The target is a ferritin-like domain-containing protein from Candidatus Fermentithermobacillaceae bacterium.

Target sequence: MDYTFNEYVEGIRRAIEDECSTSAFYRRLAAMVPGTLCGDIFARAAADEYRHAQMLAALLSHPTPYRTAEASSAAMAICPEDIMRAIDGEFGAICEYAELAAMAPTPRARSVLLSILGDEYGHVRMFILLQETGLCGK

Starting binder sequence: DDKEEVTFLALFGLLYLLKEDLILIKKLRGDDDDDDDDEEVKKLRKKFEAAAKKYSGKKGNNPRDFVKDIKKVLDEVMKKD

Predicted complex (target, then binder):
């Protein structure tokens, strides 16, 4: 019996939950600064995270994941701590996808996981720029 | 063995991109009368070279450890008073 496959499947399930939670988090951040470039960037990242959950569910032949509830009120800015939290979370996800890709049972599954890893780094790049330019504080 | 190699190849690509992004960030932060920028860039390149050497040509390396080492360099660059 291959417990590595069980570990892989459980890792994918955790990743689905994490993608949905992160999508909800990014939607809340986008709602705090509506109509701004910063808000648009987080809204796009939220959509990406939900799409990642769908891709992961497809790897397990599972139905589309549930969306989490969100609540937010508009504000003038997103604080630097929330942007750093987003960067930290994306690197956590990159760690997880690197491990999952290394244990993926097929080349197709590995290709999907590495493409998601690349998207997560794309988010890291954007969030670093938001942090350094102060665009979300204005 | 080729799945592990492909995974690390992708991570080395990430390392190169992050290195260049952080060098750019250092230059943008410089108020840029400051000769220290060249020394900070040299230090940053050395940290990335050390990480690349630690994980290149390897077997048994954990991809998570590589990403954690890369993250430590990012954290140092992003740190502010």
């Amino acid at each position: 019996m291959d417990y590595t496959f069980n570990e892989y499947v459980e890792g994918i399930r955790r990743a689905i939950e994490d993608e949905c939670s992160t999508s909800a988090f990014y939607r809340r951040l986008a709602a705090m600064v509506p109509g701004t470039l910063c808000g648009d960037i987080f809204a796009r990242a939220a959509a990406d995270e939900y799409r990642h959950a769908q891709m992961l569910a497809a790897l397990l032949s599972h139905p589309t994941p549930y969306r989490t509830a969100e609540a937010s009120s508009a504000a003038m800015a997103i604080c630097p701590e929330d942007i750093m939290r987003a960067i930290d979370g994306e690197f956590g996800a990159i760690c997880e996808y690197a491990e999952l890709a290394a244990m993926a049972p097929t080349p197709r599954a590995r290709s999907v996981l590495l493409s998601i890893l690349g998207d997560e780094y794309g988010h890291v790049r954007m969030f670093i720029l938001l942090q350094e330019t102060g665009l979300c504080g204005k | 063995d080729d799945k592990e190699e492909v995974t690390f190849l992708a991570l080395f690509g990430l390392l190169y991109l992050l290195k260049e992004d952080l060098i750019l960030i250092k230059k943008l932060r410089g108020d840029d009368d400051d000769d220290d920028d060249d020394e900070e860039v040299k230090k940053l390149r050395k940290k990335f070279e050390a990480a690349a050497k630690k994980y290149s040509g390897k077997k048994g390396n954990n991809p998570r450890d590589f990403v954690k080492d890369i993250k430590k360099v990012l954290d140092e660059v992003m740190k502010k008073d």

All structures and binding outcomes here are computed predictions rather than measurements.

## Candidate 1

Assuming the starting binder acquires Ile25 to Pro and Lys71 to Arg, the complex is predicted to be far less stable. In the original, Ile25 in helix 1 rests against the target's Ile128 and Glu132, while Lys71 in helix 3 lies on the target's Phe91 and forms a salt bridge with its Asp88. The variant has no reliable pose. Arginine keeps the charge, so helix-breaking proline is the likelier cause, though the two are not tested separately.

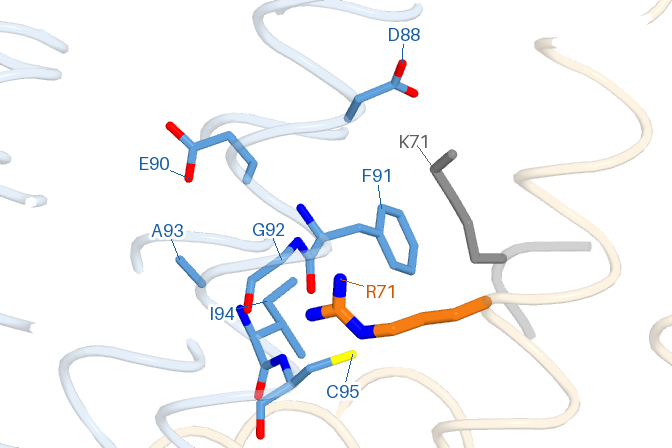
Lys71 to Arg, overlaid on the earlier pose near the target's Asp88 and Phe91, with the old side chain gray, the new one orange and target residues blue. In every panel, a dashed line is a polar contact in that particular model; only those that persist from model to model count as bonds in the text.

## Candidate 2

Leu18 to Phe with Leu74 to Glu makes the binder's predicted binding much worse, and no convincing placement remains. Leu18 in helix 1 normally touches the target's Tyr121 and shares a backbone hydrogen bond with it. Leu74 in helix 3 covers the target's Phe91 and Ile128. A charge on that nonpolar patch is probably costly, and the larger ring at position 18 may also fit poorly.

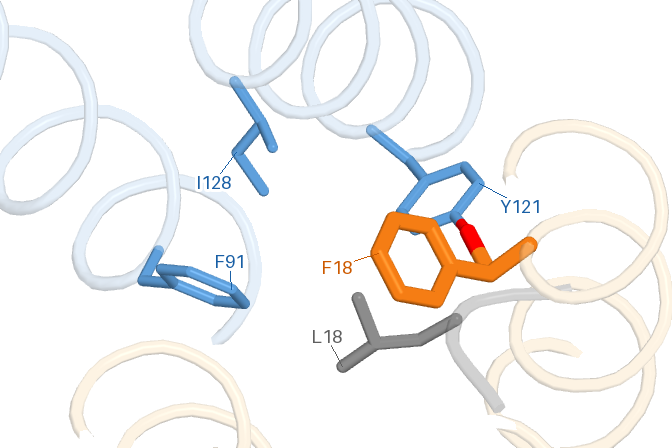
Leu18 to Phe, with the target's Phe91, Tyr121 and Ile128.

## Candidate 3

Ala10 to Arg yields a binder expected to grip the target far less firmly than the best design so far. Ala10, in helix 1, only grazes the target's Leu114. The arginine variant cannot be placed with confidence, which suggests that a long, charged side chain is hard to accommodate beside this nonpolar surface.

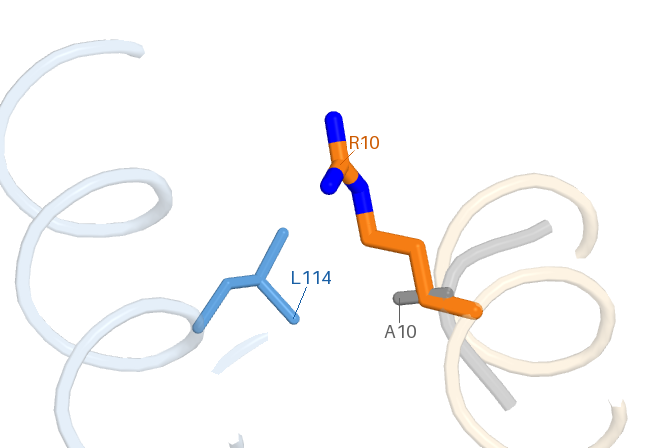
Ala10 to Arg, with the target's Leu114.

## Candidate 4

In this binder, Lys71 to Asp sharply reduces predicted binding and leaves the pose uncertain. Lysine offers a hydrocarbon stem to the target's Phe91 and a positive tip to its Asp88. Aspartate is short and negative, so it probably gives up the packing and turns an attraction into a repulsion.

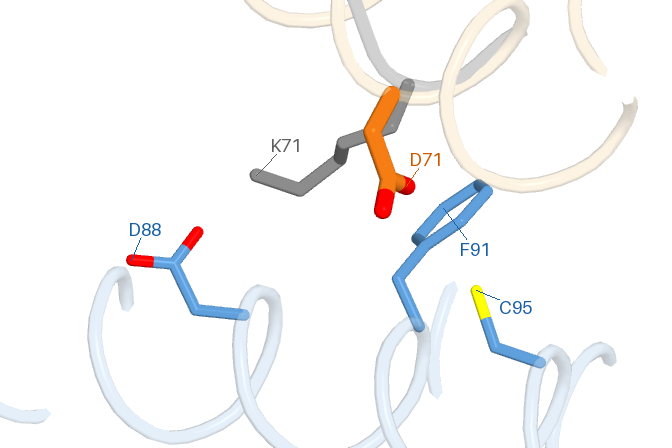
Lys71 to Asp, overlaid on the earlier pose near the target's Asp88, Phe91 and Cys95.

## Candidate 5

Leu11 to Phe appears, in the prediction, to compromise binding severely. The binder's Leu11, in helix 1, sits against the target's Ala98, and with phenylalanine there is no dependable pose. Both side chains are hydrophobic, so shape is the more plausible problem: a rigid ring may not fit where leucine does.

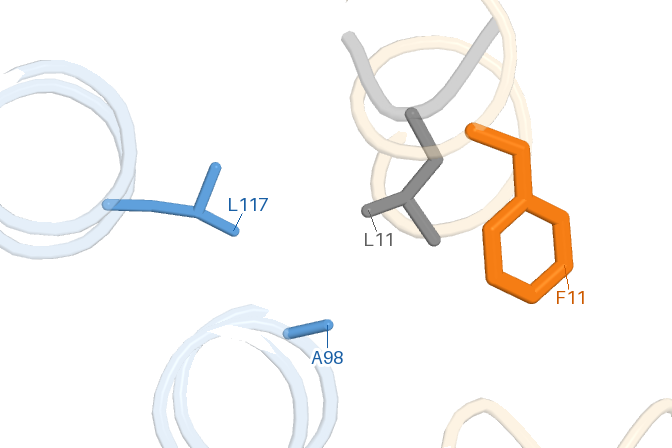
Leu11 to Phe, with the target's Ala98 and Leu117.

## Candidate 6

If the binder takes on Leu14 to Val, the modelled complex is much less stable. Leu14 reaches from helix 1 to the target's Ile94 and Tyr121, whereas the valine variant finds no clear position on the target. The shorter side chain may give up packing that this particular design cannot spare.

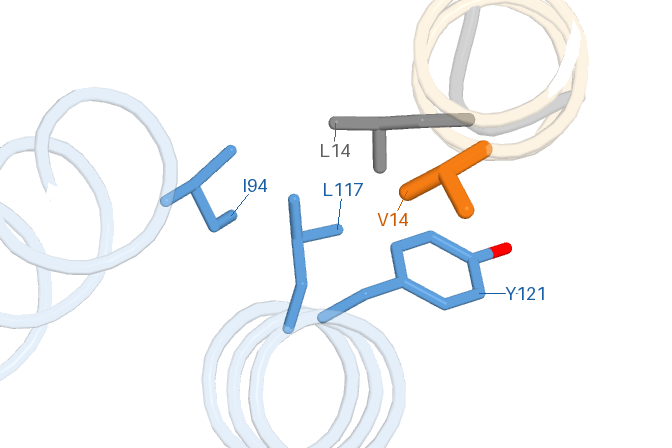
Leu14 to Val, with the target's Ile94, Leu117 and Tyr121.

## Candidate 7

Leu9 to Glu plus Lys80 to Asn is predicted to make the binder bind far worse, with no trustworthy pose. Neither Leu9 in helix 1 nor Lys80 in helix 3 has a consistent contact with the target, so the contacts do not explain the result. An effect on the binder's own fold or net charge is possible.

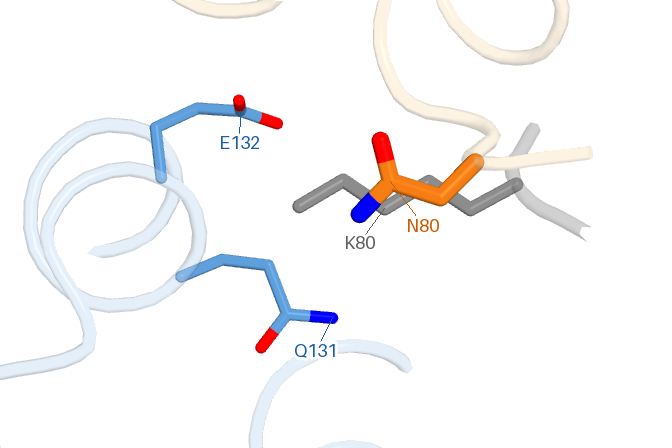
Lys80 to Asn, overlaid on the earlier pose near the target's Gln131 and Glu132.

## Candidate 8

Thr7 to Gln gives a binder with a much weaker predicted grip than the best design so far. Thr7, in helix 1, leans on the target's Ala98, and the glutamine variant has no settled placement. That modest contact says little about why the loss is so large. The starting design, still the best so far, may simply be easy to dislodge.

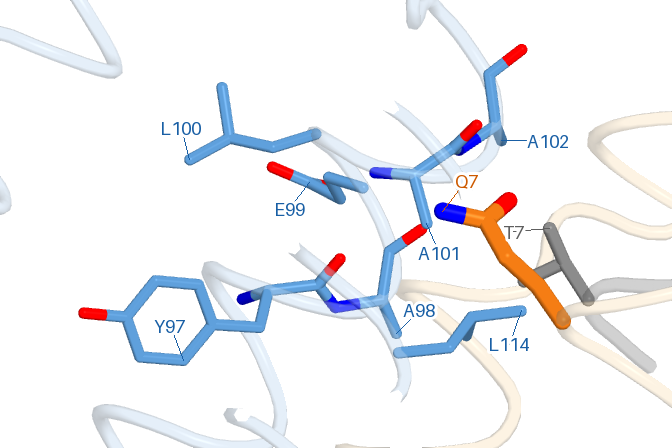
Thr7 to Gln, overlaid on the earlier pose near the target's Ala98, Glu99 and Ala101.

## Candidate 9

In this binder, Val6 to Phe boosts predicted binding. Val6, near the start of helix 1, hardly reaches the target's Leu114, while phenylalanine lies across the target's Ala98, Ala101 and Leu114. Small alanine side chains leave a shallow nonpolar surface that a ring can cover, which probably anchors this end of the helix.

Farther along, the binder's Leu22 now meets the target's Ile128 and Glu132, and the binder's Arg29 hydrogen-bonds to the backbone of that glutamate. Phe6 is carried forward in the new best design so far.

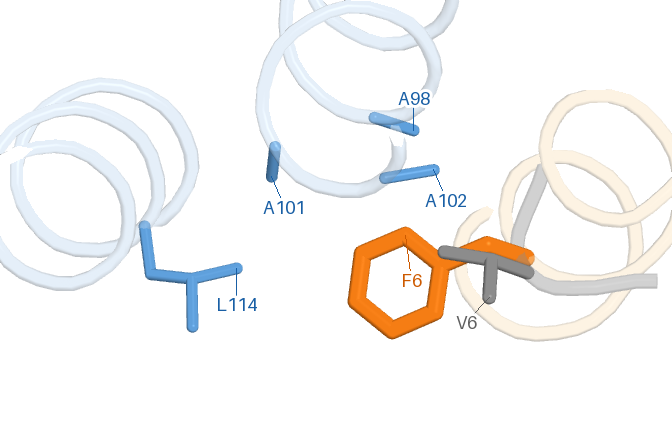
Val6 to Phe with the two binders superposed, beside the target's Ala98, Ala101, Ala102 and Leu114.

## Candidate 10

Leu14 to Val together with Asp75 to Tyr appears to strengthen modelled binding. In the Phe6 design, Leu14 touches the target's Phe91, Ile94, Tyr121 and Val124, and valine keeps only Tyr121. In helix 3, Asp75 just brushes the target's Met84, whereas tyrosine packs against it and hydrogen-bonds to the target's Asp88. The swap also removes a negative charge that lies close to Asp88 in the starting design.

The binder's Phe6 shifts from the target's Ala98 toward Ala102 and Arg110. Tyr75 is the more plausible source of the gain, but it is not tested alone. Valine's poor showing in candidate 6 suggests that position 14 depends on support elsewhere. Both mutations join Phe6 in the best design so far.

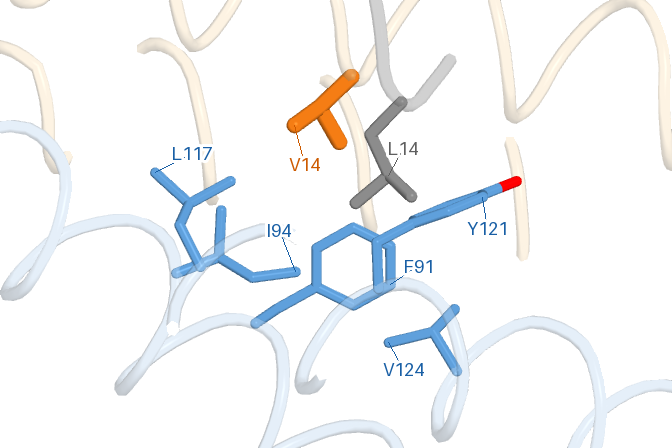
Leu14 to Val, with the target's Phe91, Ile94, Tyr121 and Val124.

## Candidate 11

Assuming the binder acquires Leu17 to Asn and Lys27 to Glu, both in helix 1, the complex is expected to be less stable. Asn17 still touches the target's Tyr121 but lacks the backbone hydrogen bond seen with leucine. Position 27 stays clear of the target either way. Some packing appears elsewhere, but the binder's Ile70 leaves the target's Phe91. Putting a polar group against the tyrosine ring is the likelier cost.

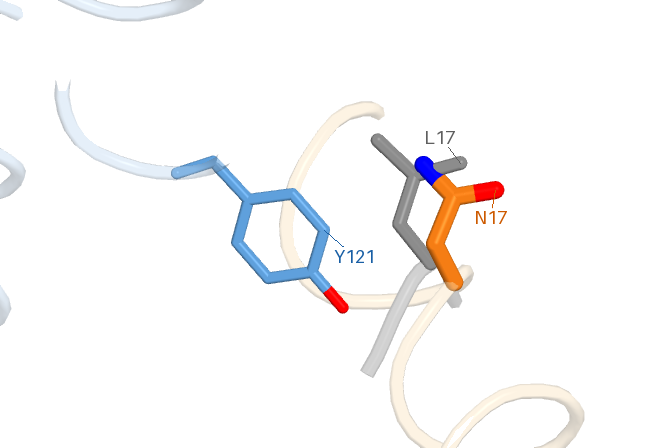
Leu17 to Asn, with the target's Tyr121.

## Candidate 12

Thr7 to Gln with Lys68 to Glu leaves the binder's predicted binding about the same. Gln7 meets the target's Ala98 and Glu99 just as threonine does, and position 68 in helix 3 makes no lasting target contact. The contrast with candidate 8 suggests that the present interface absorbs changes the starting one cannot, although Glu68 could also play a part. Neither mutation is kept.

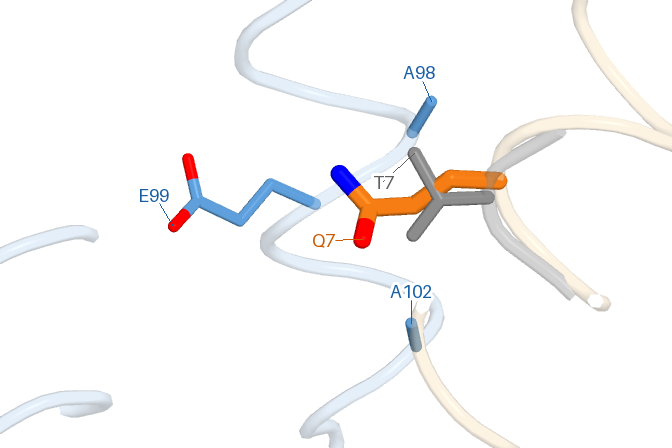
Thr7 to Gln, with the target's Ala98, Glu99 and Ala102.

## Candidate 13

Ala10 to Val and Phe12 to Leu yield a binder predicted to hold the target less firmly than the best design so far. Ala10 only skims the target's Ala98 and Leu117, while valine presses on both and on Leu114. Position 12, also in helix 1, has no regular target contact. The added packing therefore does not explain the decline. Valine may crowd the site or suit the helix less well, or Phe12 may support the binder's fold.

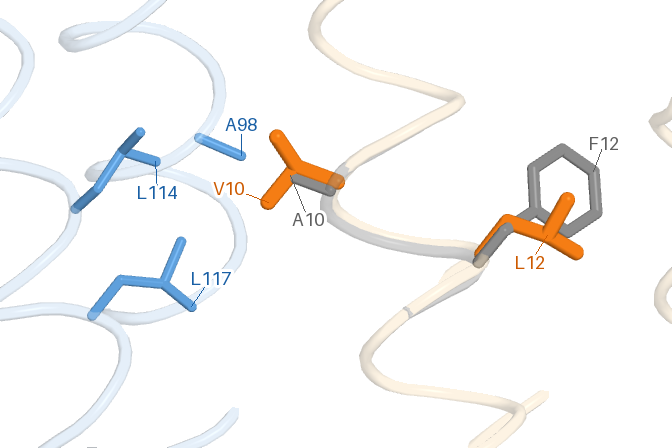
Ala10 to Val and Phe12 to Leu, with the target's Ala98, Leu114 and Leu117.

## Candidate 14

In this binder, Leu17 to Asn alone reduces predicted binding. Leucine's packing and backbone hydrogen bond with the target's Tyr121 dwindle to a faint touch. The binder's Leu18 also stops packing on that ring, although Leu15 moves onto it. The asparagine is thus enough to cause a decline like that of candidate 11, probably because it covers the aromatic surface poorly.

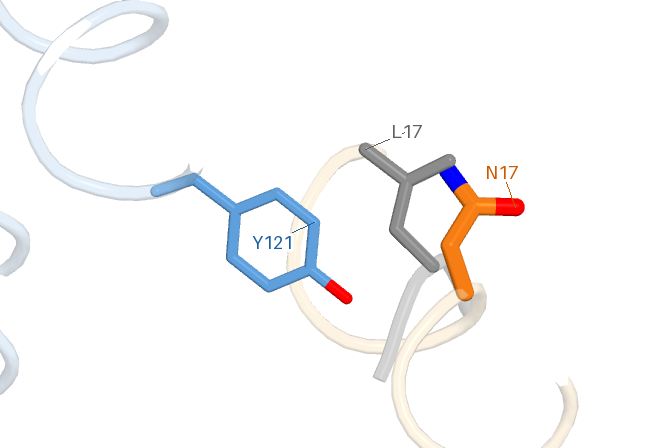
Leu17 to Asn, with the target's Tyr121.

## Candidate 15

Leu18 to Tyr combined with Met78 to Pro appears to undermine predicted binding badly, leaving no credible pose. Leu18 ordinarily sits against the target's Tyr121, and Met78, late in helix 3, spans the target's Met84, Gln131 and Glu132. Proline probably distorts the helix and forfeits that reach. As in candidate 2, an aromatic ring at position 18 may be too bulky, but each time a second mutation clouds the reading.

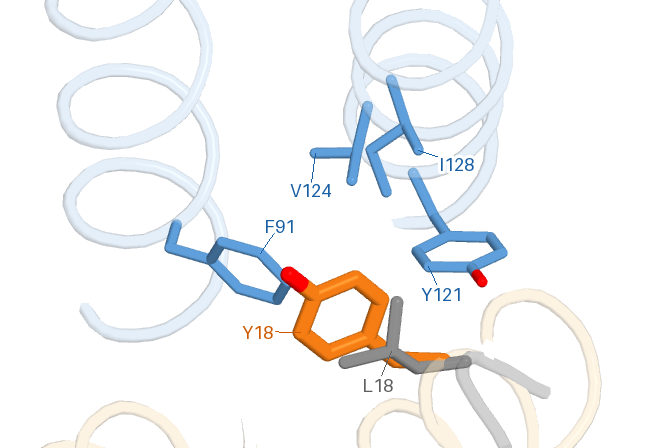
Leu18 to Tyr, with the target's Phe91, Tyr121, Val124 and Ile128.

## Candidate 16

If the binder takes on Arg64 to Tyr and Asp81 to Thr, the computed complex is less stable. Arg64, in helix 3, forms a salt bridge with the target's Glu99, which tyrosine trades for packing on Cys95. Thr81, at the binder's tail, picks up a contact with the target's Pro80. The binder's Leu17 and Leu18 also lose their backbone hydrogen bonds to the target's Tyr121. The new packing seemingly fails to repay these polar losses.

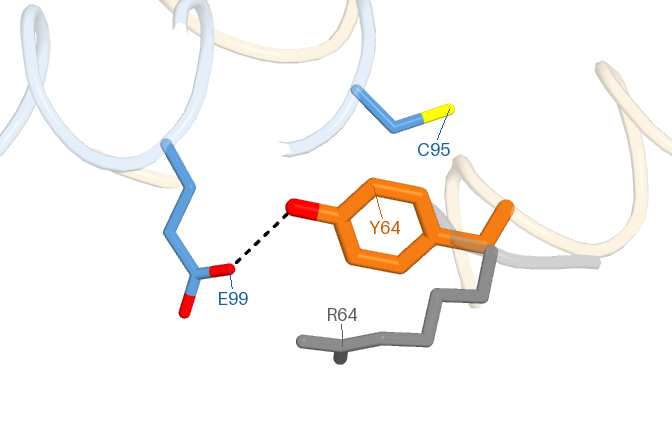
Arg64 to Tyr, with the target's Cys95 and Glu99.

## Candidate 17

Arg29 to Lys with Leu74 to Val makes the binder bind worse in the prediction. Lys29, in helix 1, preserves the salt bridge to the target's Glu132 and adds packing and a hydrogen bond to its backbone. Val74 keeps the target's Phe91 but no longer reaches Ile128, and the binder's Ile70 slips off Phe91. The shortened side chain at position 74 is the more likely cause.

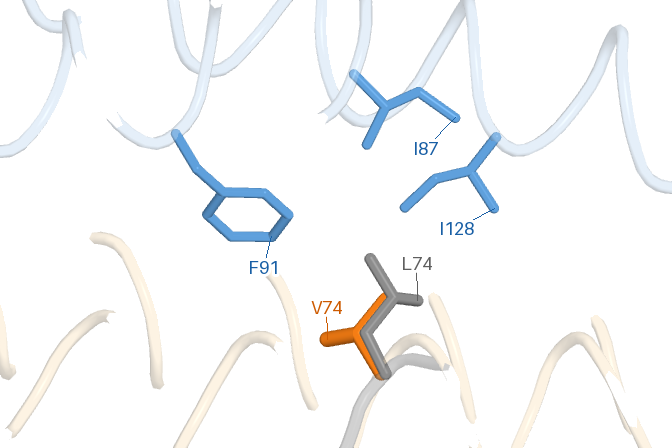
Leu74 to Val, with the target's Ile87, Phe91 and Ile128.

## Candidate 18

Leu17 to Tyr and Leu18 to Val produce a binder with a looser predicted grip than the best design so far. Both new residues still touch the target's Tyr121, but neither keeps its backbone hydrogen bond, and the binder's Asp21 loses its hydrogen bond to the same tyrosine. The leucine pair probably provides a shape that holds this ring in position for those bonds.

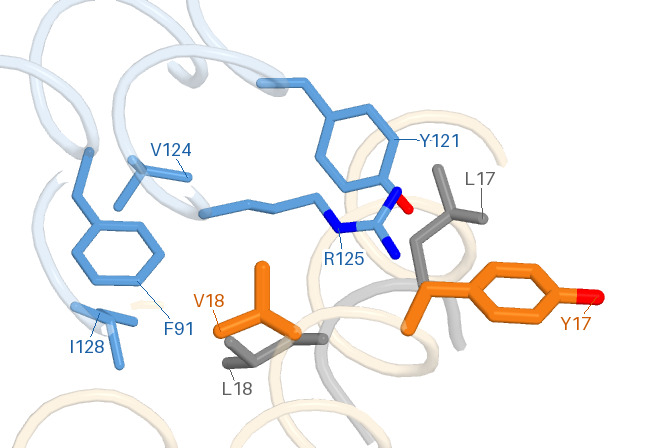
Leu17 to Tyr and Leu18 to Val, with the target's Phe91, Tyr121, Val124 and Arg125.

## Candidate 19

In this binder, Lys47 to Arg leaves predicted binding essentially unchanged. Position 47 is in helix 2, away from the target, and the swap keeps its positive charge. A few nonpolar contacts shift elsewhere with no evident net effect. The mutation is not kept.

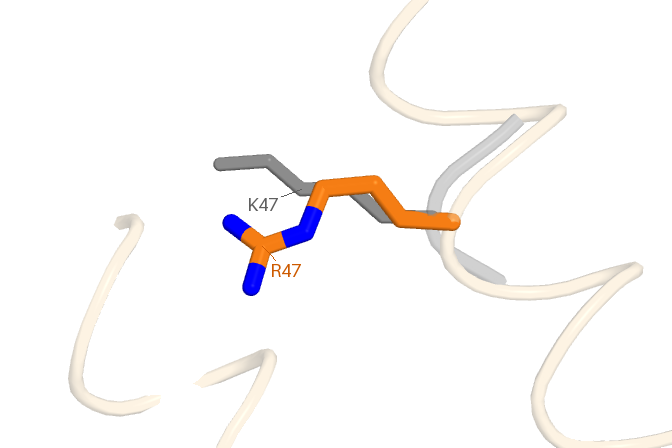
Lys47 to Arg, with no target residue close enough to be drawn.

## The resulting design

The best design overall is candidate 10, which carries Val6 to Phe, Leu14 to Val and Asp75 to Tyr. It is predicted to bind far better than the starting design, with a confidently modelled interface.

Final binder sequence: DDKEEFTFLALFGVLYLLKEDLILIKKLRGDDDDDDDDEEVKKLRKKFEAAAKKYSGKKGNNPRDFVKDIKKVLYEVMKKD

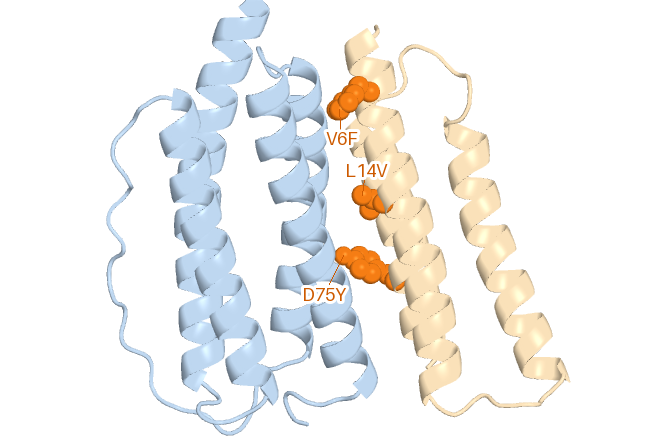
The whole final complex, with the target pale blue, the binder pale orange and the side chains that differ from the start as orange spheres.

## What this target wants from a binder

The predictions favor two helices laid over a nonpolar surface, with charged partners around its edge. On binder helix 1, they favor a large hydrophobic group at position 6, where phenylalanine covers the target's Ala101, Ala102 and Leu114. Alanine at 10 and leucine at 11 fare better than the bulkier options tried. Leucines at 17 and 18, with Asp21, hold the target's Tyr121 through packing and hydrogen bonds. Valine at 14 and glutamine at 7 are tolerated only alongside other changes.

On binder helix 3, the modelled interface uses hydrophobic side chains at 67, 70 and 74 around the target's Phe91, with leucine at 74 long enough to reach Ile128 too. Tyr75 offers both packing to the target's Met84 and a hydrogen bond to its Asp88, and Met78 covers the edge beside it.

At the rim, the favored design pairs positive binder residues at 29, 64 and 71 with the target's Glu132, Glu99 and Asp88, respectively, and binder Asp21 with the target's Arg125. The predictions argue against a negative charge facing Asp88, asparagine at 17 and arginine at 10. Less directly, since these come with other mutations, they also disfavor proline in the contacting helices, aromatic rings at 18, and short or charged side chains at 74.